Biochemist: The starting design is a nanobody with this sequence: QVQLVESGGGLVQAGGSLRLSCAASGFTGRIVKMYWYRQAPGKEREWVAAIATDSDYTRYADSVKGRFTISRDNAKNTVYLQMNSLKPEDTAVYYCNVYVFGSGSPSGEYWGQGTQVTVSA

Its target is a Motilimonas acylphosphatase: MAHIGVEVLVSGVVQGVGFRFFTTREAEKLEITGHVSNLADGDVRVEAYGDPANIKTLLAWLEHGPNSAKVAHLVAKEIPFKQVHAFTVE

Here is the predicted structure of the unmutated complex.
């Protein structure tokens, strides 16, 4: 299957709780590349590229995040695949 | 081209109220979050409030909780900020900001030019 991308905004108690660290770990397990970053309003943004089934698995995880997080809202959009070589924290 | 037009600023006495509006146009894609920020003279710009466009999710900075209310009209791509019980320290240029999930164009934030709010003692 062709790889796809997704862009995700995650809202709630999601900064200062290890969200970016654990997102990186989940992405690496799933062979997903891209990045995760904190936004000024307290949201987390994820840009992820990989196999569609693995992207679906990552999205399902992002709806809950690590145990220390409380995800209140998530919105996502499929985007065109982009070749990047790692999943990083920005 | 994307345009964000703020309105509703002005001069008001402490304890008074103002309602800011910001209408967005000229974008391709979908606005998913709308925000208000403010910048007082000599200070860094600070976030004030956020609202999602697809749910009842809202969030406020501690300094404005209970006094300010963010709302939206999705049909008009417009975000509002109702500001009550205004204090002199609320004096600032208020900026609207939206996050767009692009359609054929990059996703990202877009900013208005700002509207001045001045609260006199």
């Amino acid at each position: 299957m062709a790889h796809i991308g997704v862009e995700v905004l995650v809202s709630g108690v999601v900064q200062g709780v290890g969200f970016r660290f654990f997102t990186t770990r989940e992405a690496e397990k799933l062979e997903i590349t891209g990045h995760v970053s904190n936004l000024a309003d307290g949201d987390v943004r994820v840009e992820a590229y990989g196999d569609p089934a693995n992207i679906k698995t990552l999205l399902a995880w992002l709806e809950h995040g690590p145990n220390s997080a409380k995800v209140a809202h998530l919105v996502a959009k499929e985007i065109p695949f982009k070749q990047v070589h790692a999943f990083t924290v920005e | 081209q994307v345009q964000l037009v703020e309105s509703g600023g002005g001069l008001v006495q402490a304890g008074g109220s103002l309602r800011l509006s910001c209408a967005a146009s000229g974008f391709t894609g979908r606005i998913v979050k709308m925000y208000w920020y403010r910048q007082a003279p000599g200070k860094e710009r600070e976030w004030v409030a956020a609202i999602a466009t697809d749910s009842d999710y809202t969030r406020y900075a501690d300094s404005v909780k209970g006094r300010f209310t963010i709302s939206r009209d999705n049909a008009k791509n417009t975000v509002y900020l109702q500001m009550n019980s205004l204090k002199p320290e609320d004096t600032a240029v208020y900026y609207c900001n939206v996050y767009v999930f692009g359609s054929g164009s990059p996703s990202g934030e877009y900013w208005g030019q700002g509207t001045q709010v001045t609260v006199s003692a």

How does the nanobody sit?

Structural biologist: Across the target's strands and an adjoining loop. Numbering each chain sequentially, Y99 and F101 in CDR3 cover target E7 and L9, CDR2 lies against target H73, and binder K33, Y35, W47 and R59 gather around target D41 and D43. All structures and binding effects here are computed predictions, not measurements.

Biochemist: Call the best design so far the parent. What do R30G, S55F and Y99W do?

Structural biologist: R30 grazes target V75 and A76, S55 grazes H73, and Y99 hydrogen-bonds to target E7 and R45. The design ranks far lower, with no reliable pose. Losing the tyrosine's bonds may contribute.

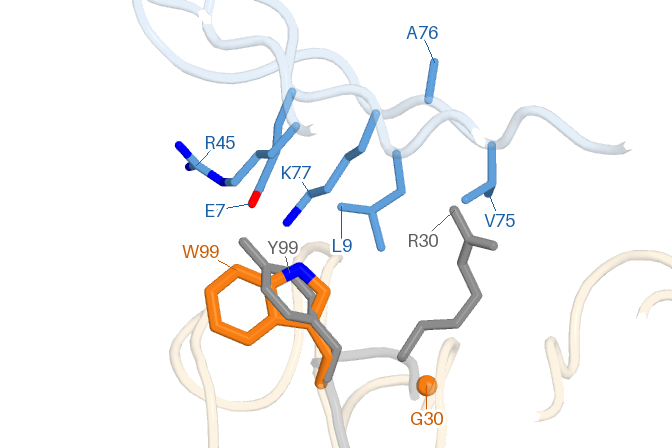
Y99W and R30G overlaid on the parent's pose near target E7, R45 and V75, with old side chains gray, new ones orange and target residues blue. Here and below, any dashes link polar atoms that lie close in one sampled model; the text follows the consensus of the predictions, so the two can differ.

Biochemist: And F101W alone?

Structural biologist: F101 rests against target E7, L9 and V75 through K77. The predicted loss is large. No convincing pose emerges, perhaps because the bigger ring fits poorly in this parent.

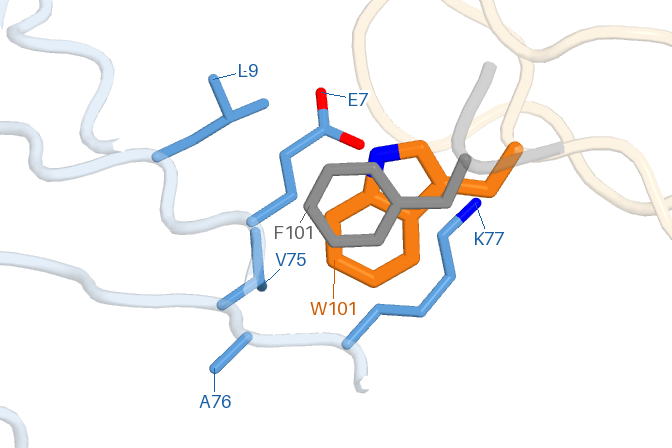
F101W beside target E7, L9 and V75 through K77.

Biochemist: What about A52P in CDR2?

Structural biologist: A52 touches target H73. The rank is essentially unchanged, so alanine stays. Proline touches the same histidine, apparently offering little extra.

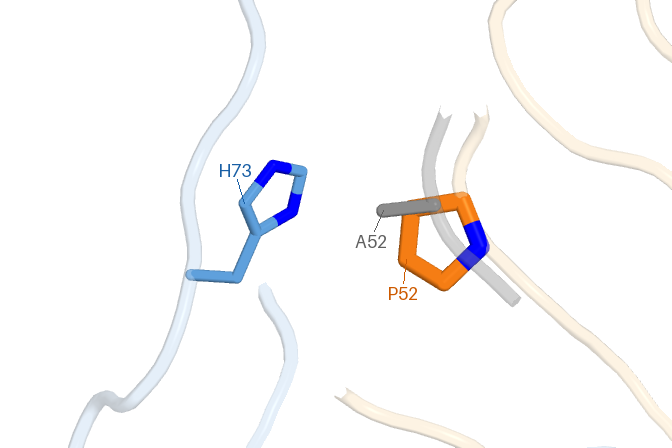
A52P beside target H73.

Biochemist: K33T, A52Y and S55Q together?

Structural biologist: K33 bonds to target S11 and pairs with D43, while the other two sit by target H73. This is predicted to weaken binding greatly, and the pose is uncertain. Removing a positive charge beside acidic residues is a plausible cause.

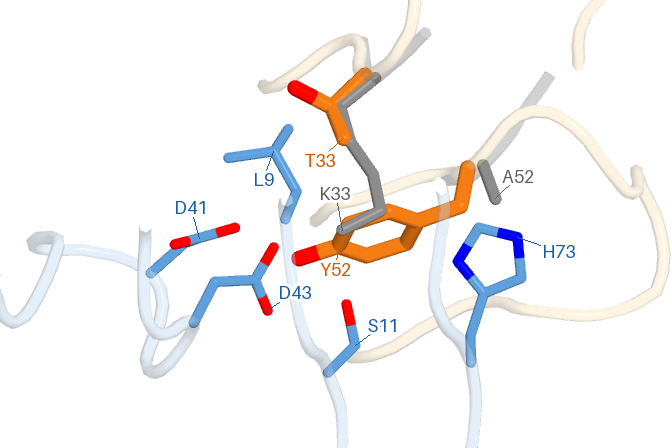
K33T and A52Y overlaid on the parent's pose near target S11, D43 and H73.

Biochemist: Suppose A52Y comes with F101W and G102P.

Structural biologist: A52 meets target H73, F101 covers the strands, and G102's backbone bonds to target K77. This ranks higher and becomes the parent. Y52 spans target L9, H73 and V75 and hydrogen-bonds to S11 and D43. W101 adds a bond to target E7, while P102 makes no lasting contact. Both aromatic substitutions appeared in losing designs, so their surroundings seem to matter.

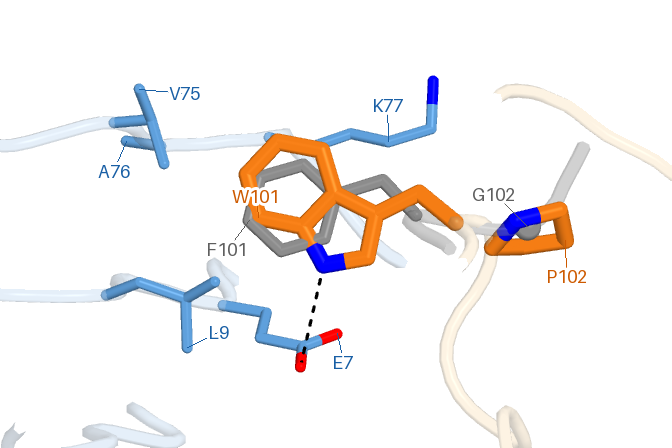
F101W and G102P near target E7, L9 and K77.

Biochemist: How do Y35Q, S55F and Y99F fare?

Structural biologist: Y35 touches target D41, S55 skims H73, and Y99 bonds to target E7 and R45. The result is a predicted loss. Q35 and F55 touch those same neighbours, but F99 shifts to target L39. Without a hydroxyl it loses its bonds, which may explain the drop.

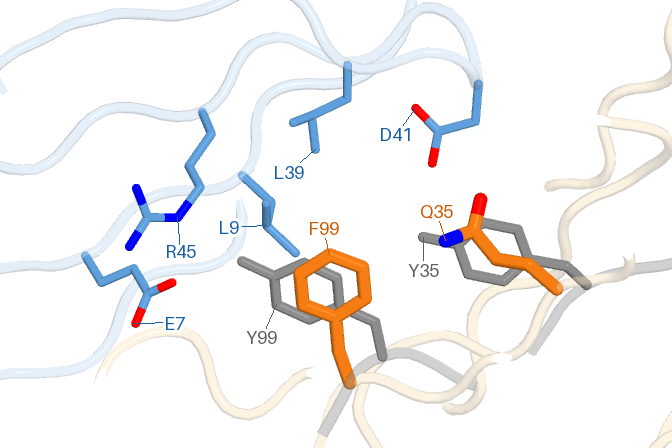
Y99F and Y35Q near target E7, L39, D41 and R45.

Biochemist: Y35W, Y57N and W101Y?

Structural biologist: Y35 meets target D41, Y57 lies on target S11, A72 and H73, and W101 covers the patch around target E7. The design ranks far lower. With three aromatics changed and no dependable pose, the cause is unresolved.

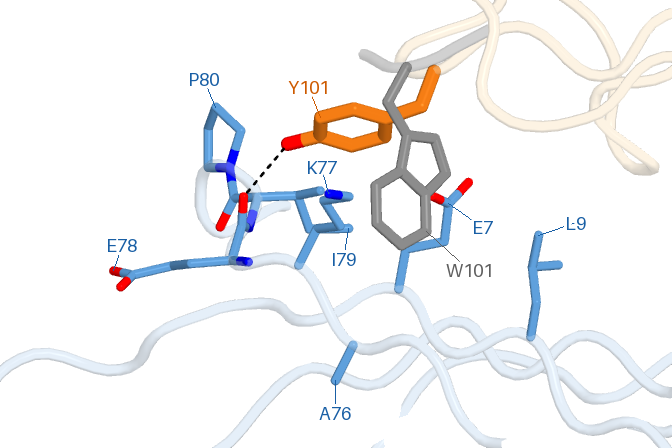
W101Y near target E7, L9 and K77.

Biochemist: What happens with K33I, Y52N and R59H?

Structural biologist: All three original residues engage target D43, and K33 and R59 also reach D41. A large predicted loss follows, without a trustworthy pose. Dismantling that polar network is probably costly.

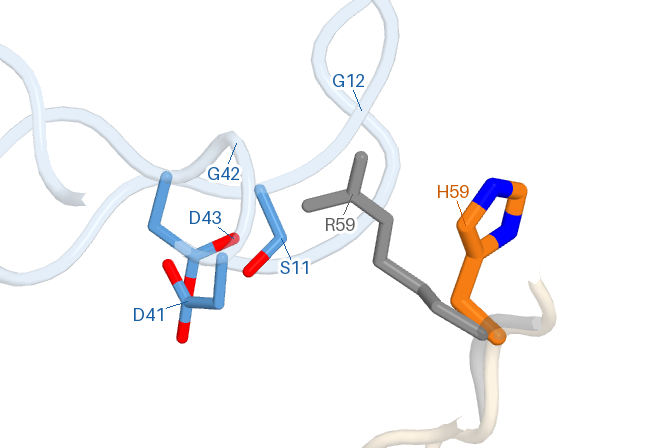
R59H overlaid on the parent's pose near target D41, G42 and D43.

Biochemist: And R59H by itself?

Structural biologist: R59 bonds to the backbone of target D41, touches G42 and pairs with D43. The substitution is predicted to strengthen binding and is kept. Histidine retains the backbone bond and adds packing and another bond to D41, so its shorter reach may suit this loop.

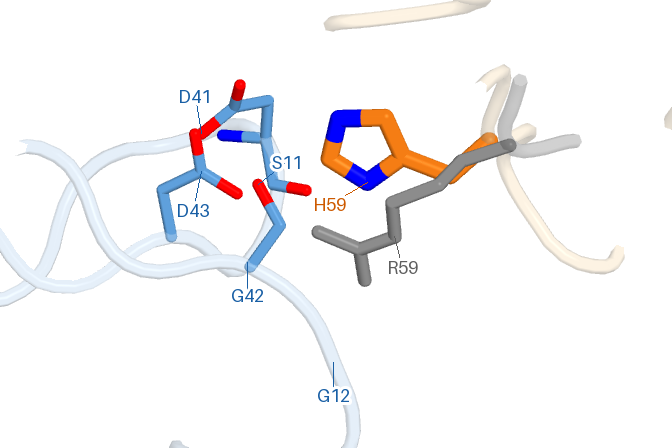
R59H beside target D41, G42 and D43.

Biochemist: D54V, also in CDR2?

Structural biologist: D54 hydrogen-bonds to target H73. The design ranks about level, and the parent stands. Valine has no stable contact, but binder S55 picks up a bond to H73, possibly compensating.

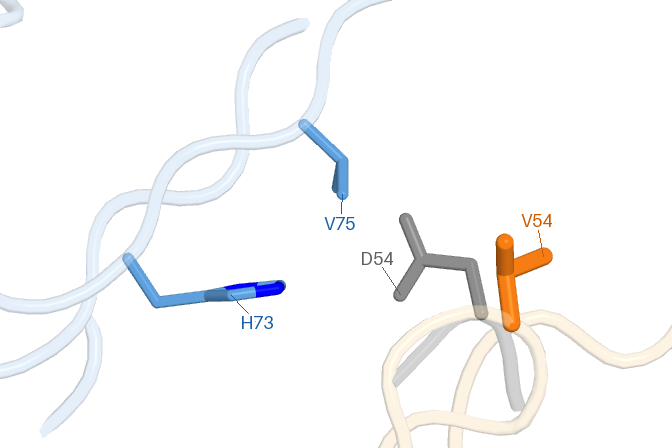
D54V near target H73 and V75.

Biochemist: What of Y35H, Y52S and D54N?

Structural biologist: Y35 touches target D41, Y52 bonds to target S11 and D43, and D54 to target H73. This ranks far lower and cannot be placed reliably. Serine is probably too short to replace Y52, though its effect isn't isolated.

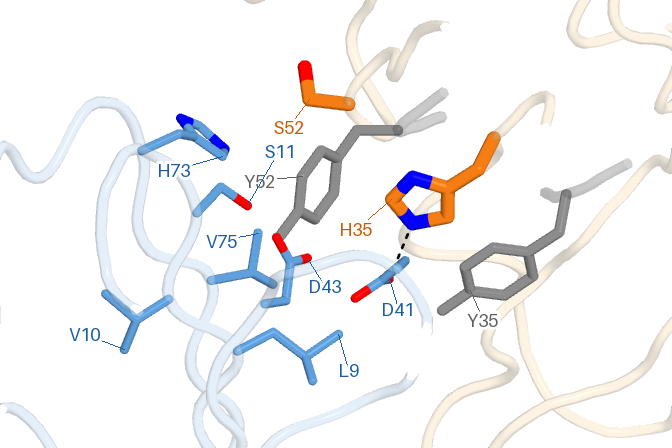
Y52S and Y35H near target S11, D41, D43 and H73.

Biochemist: V32W, in CDR1?

Structural biologist: V32 only brushes target L9 and V75. Binding is predicted to weaken. Tryptophan reaches both, plus target E7 and K77, but binder D54, H59 and W101 each lose a hydrogen bond. The bulk may nudge the interface out of alignment.

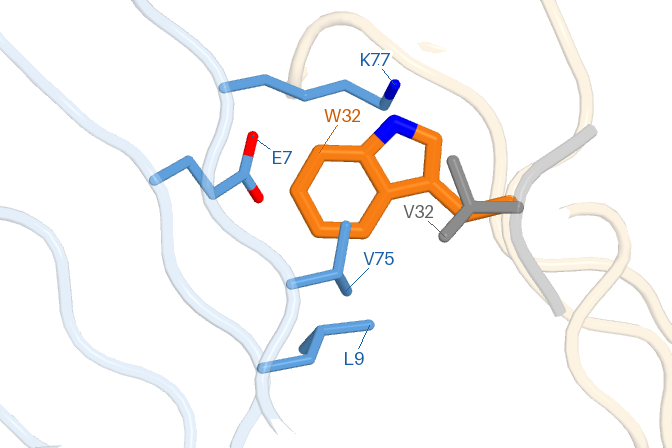
V32W beside target E7, L9, V75 and K77.

Biochemist: And D54W?

Structural biologist: D54 again starts bonded to target H73. The predicted loss is large. Tryptophan finds no steady partner, and binder H59 loses a bond to target D41. Valine did likewise without penalty, so bulk or the lack of compensation from S55 may matter.

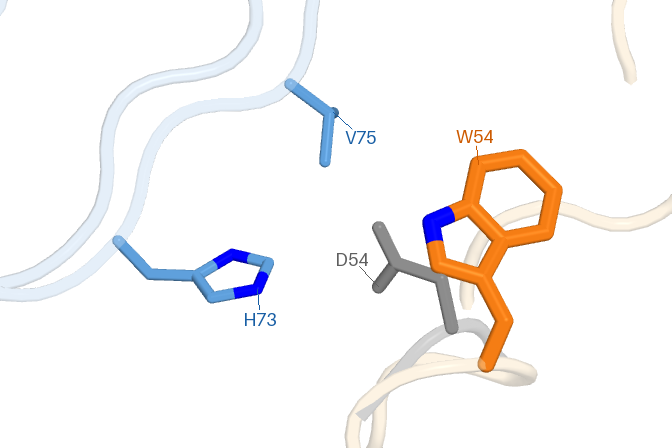
D54W near target H73 and V75.

Biochemist: What about S103P, S105G and S107G in CDR3?

Structural biologist: Of these serines, only S103 holds a contact, bonding to target E7. The design ranks higher and is the new parent. P103 gives up that bond, but the backbones of P102 and G105 now bond to target K77, and that of G107 to target E7. Proline's rigidity and glycine's freedom may together reshape the loop.

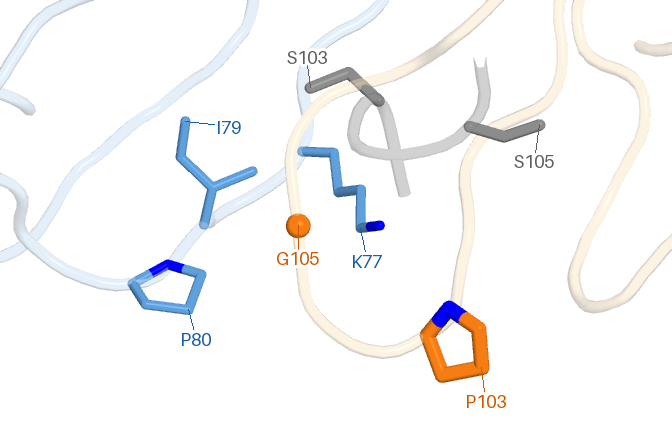
S105G and S103P near target K77, I79 and P80, with the old binder overlaid on the new pose.

Biochemist: Y52F, P102G and G105S?

Structural biologist: Y52 bonds to target S11 and D43, and the other two to target K77. This ranks lower. F52 keeps the packing without the bonds, and S105 loses its hold on K77, although G102 retains one. Either loss could be responsible.

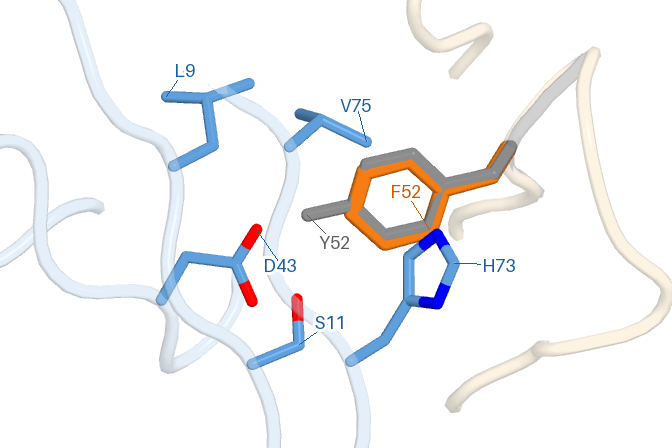
Y52F beside target S11, D43, H73 and V75.

Biochemist: How about H59R with G108E and E109N?

Structural biologist: H59 now only grazes target D41, and the CDR3 pair have no regular contact. This brings a predicted gain, and all three carry forward. R59 pairs with target D43 and bonds to the backbone of G12, while E108 and N109 remain unengaged. Arginine may suit this parent better, though the other substitutions could act indirectly.

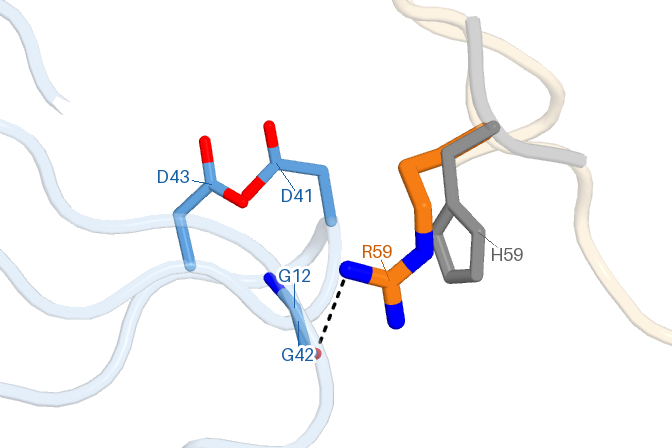
H59R near target G12, D41 and D43.

Biochemist: Y52A, Y99F and G107N?

Structural biologist: Y52 bonds to target S11 and D43, Y99 to target E7 and R45, and G107 to E7. Binding is predicted to weaken sharply. N107 bonds to target E7 and K77, but both tyrosines' bonds vanish, along with R59's salt bridge, which probably outweighs that addition.

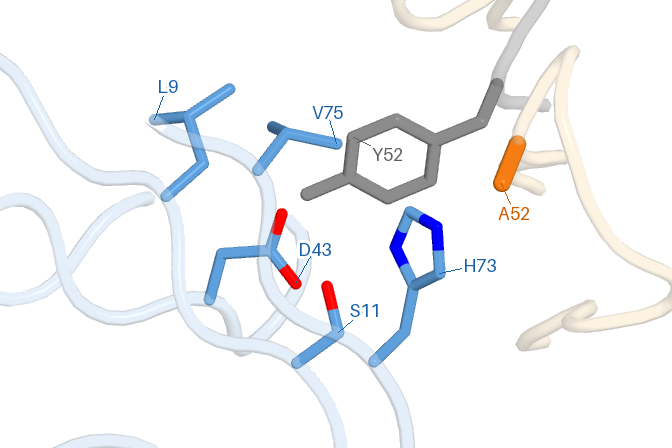
Y52A near target S11, D43 and H73.

Biochemist: And S55M?

Structural biologist: S55 lightly touches target H73. The rank hardly moves, so serine stays. Methionine lies against H73, but binder Y52 and Y57 lose some packing, perhaps an even trade.

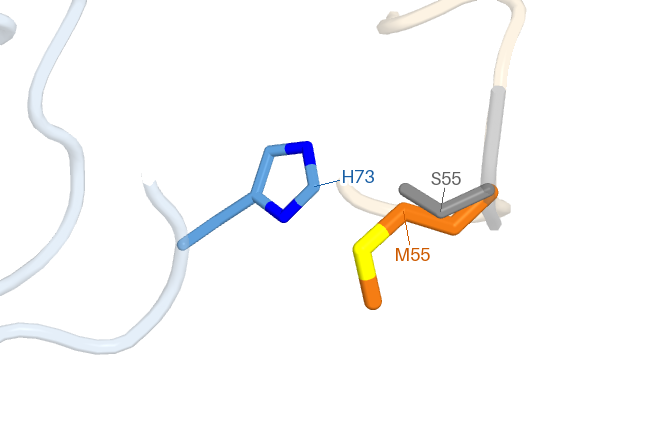
S55M beside target H73.

Biochemist: Which design comes out best overall?

Structural biologist: The one carrying A52Y, F101W, G102P, S103P, S105G, S107G, G108E and E109N, with position 59 back to arginine. It ranks far higher than the start, with a confidently predicted interface: QVQLVESGGGLVQAGGSLRLSCAASGFTGRIVKMYWYRQAPGKEREWVAAIYTDSDYTRYADSVKGRFTISRDNAKNTVYLQMNSLKPEDTAVYYCNVYVWPPGGPGENYWGQGTQVTVSA

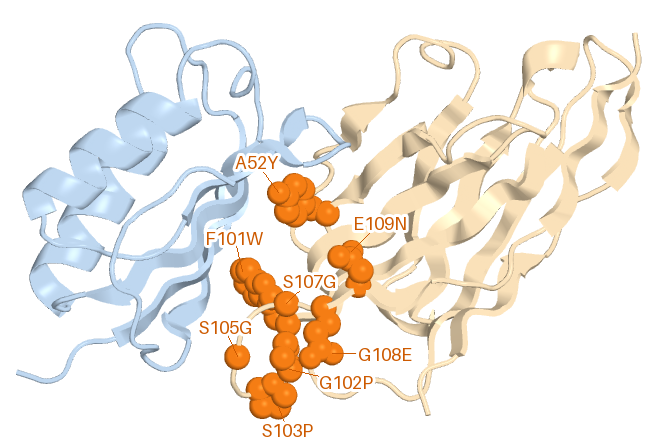
The final complex, with the target pale blue, the binder pale orange and side chains that differ from the start as orange spheres.

Biochemist: So what does this target want from a binder?

Structural biologist: The predictions favor aromatics that both pack and hydrogen-bond across its strands: Y52 at target S11 and D43, Y99 at target E7 and R45, and Y57 near target G12 and H73. W101 fits over target E7 and V75, but entered successfully only alongside Y52 and P102. The acidic target D41 and D43 suit binder K33 and, depending on the parent, arginine or histidine at 59, with Y35 and W47 packing alongside. A CDR3 with prolines and glycines can offer its backbone to target E7 and K77.

Much of this rests on grouped substitutions, but the predictions argue against removing K33, stripping the hydroxyls from Y52 or Y99, or placing tryptophan at binder positions 32 or 54.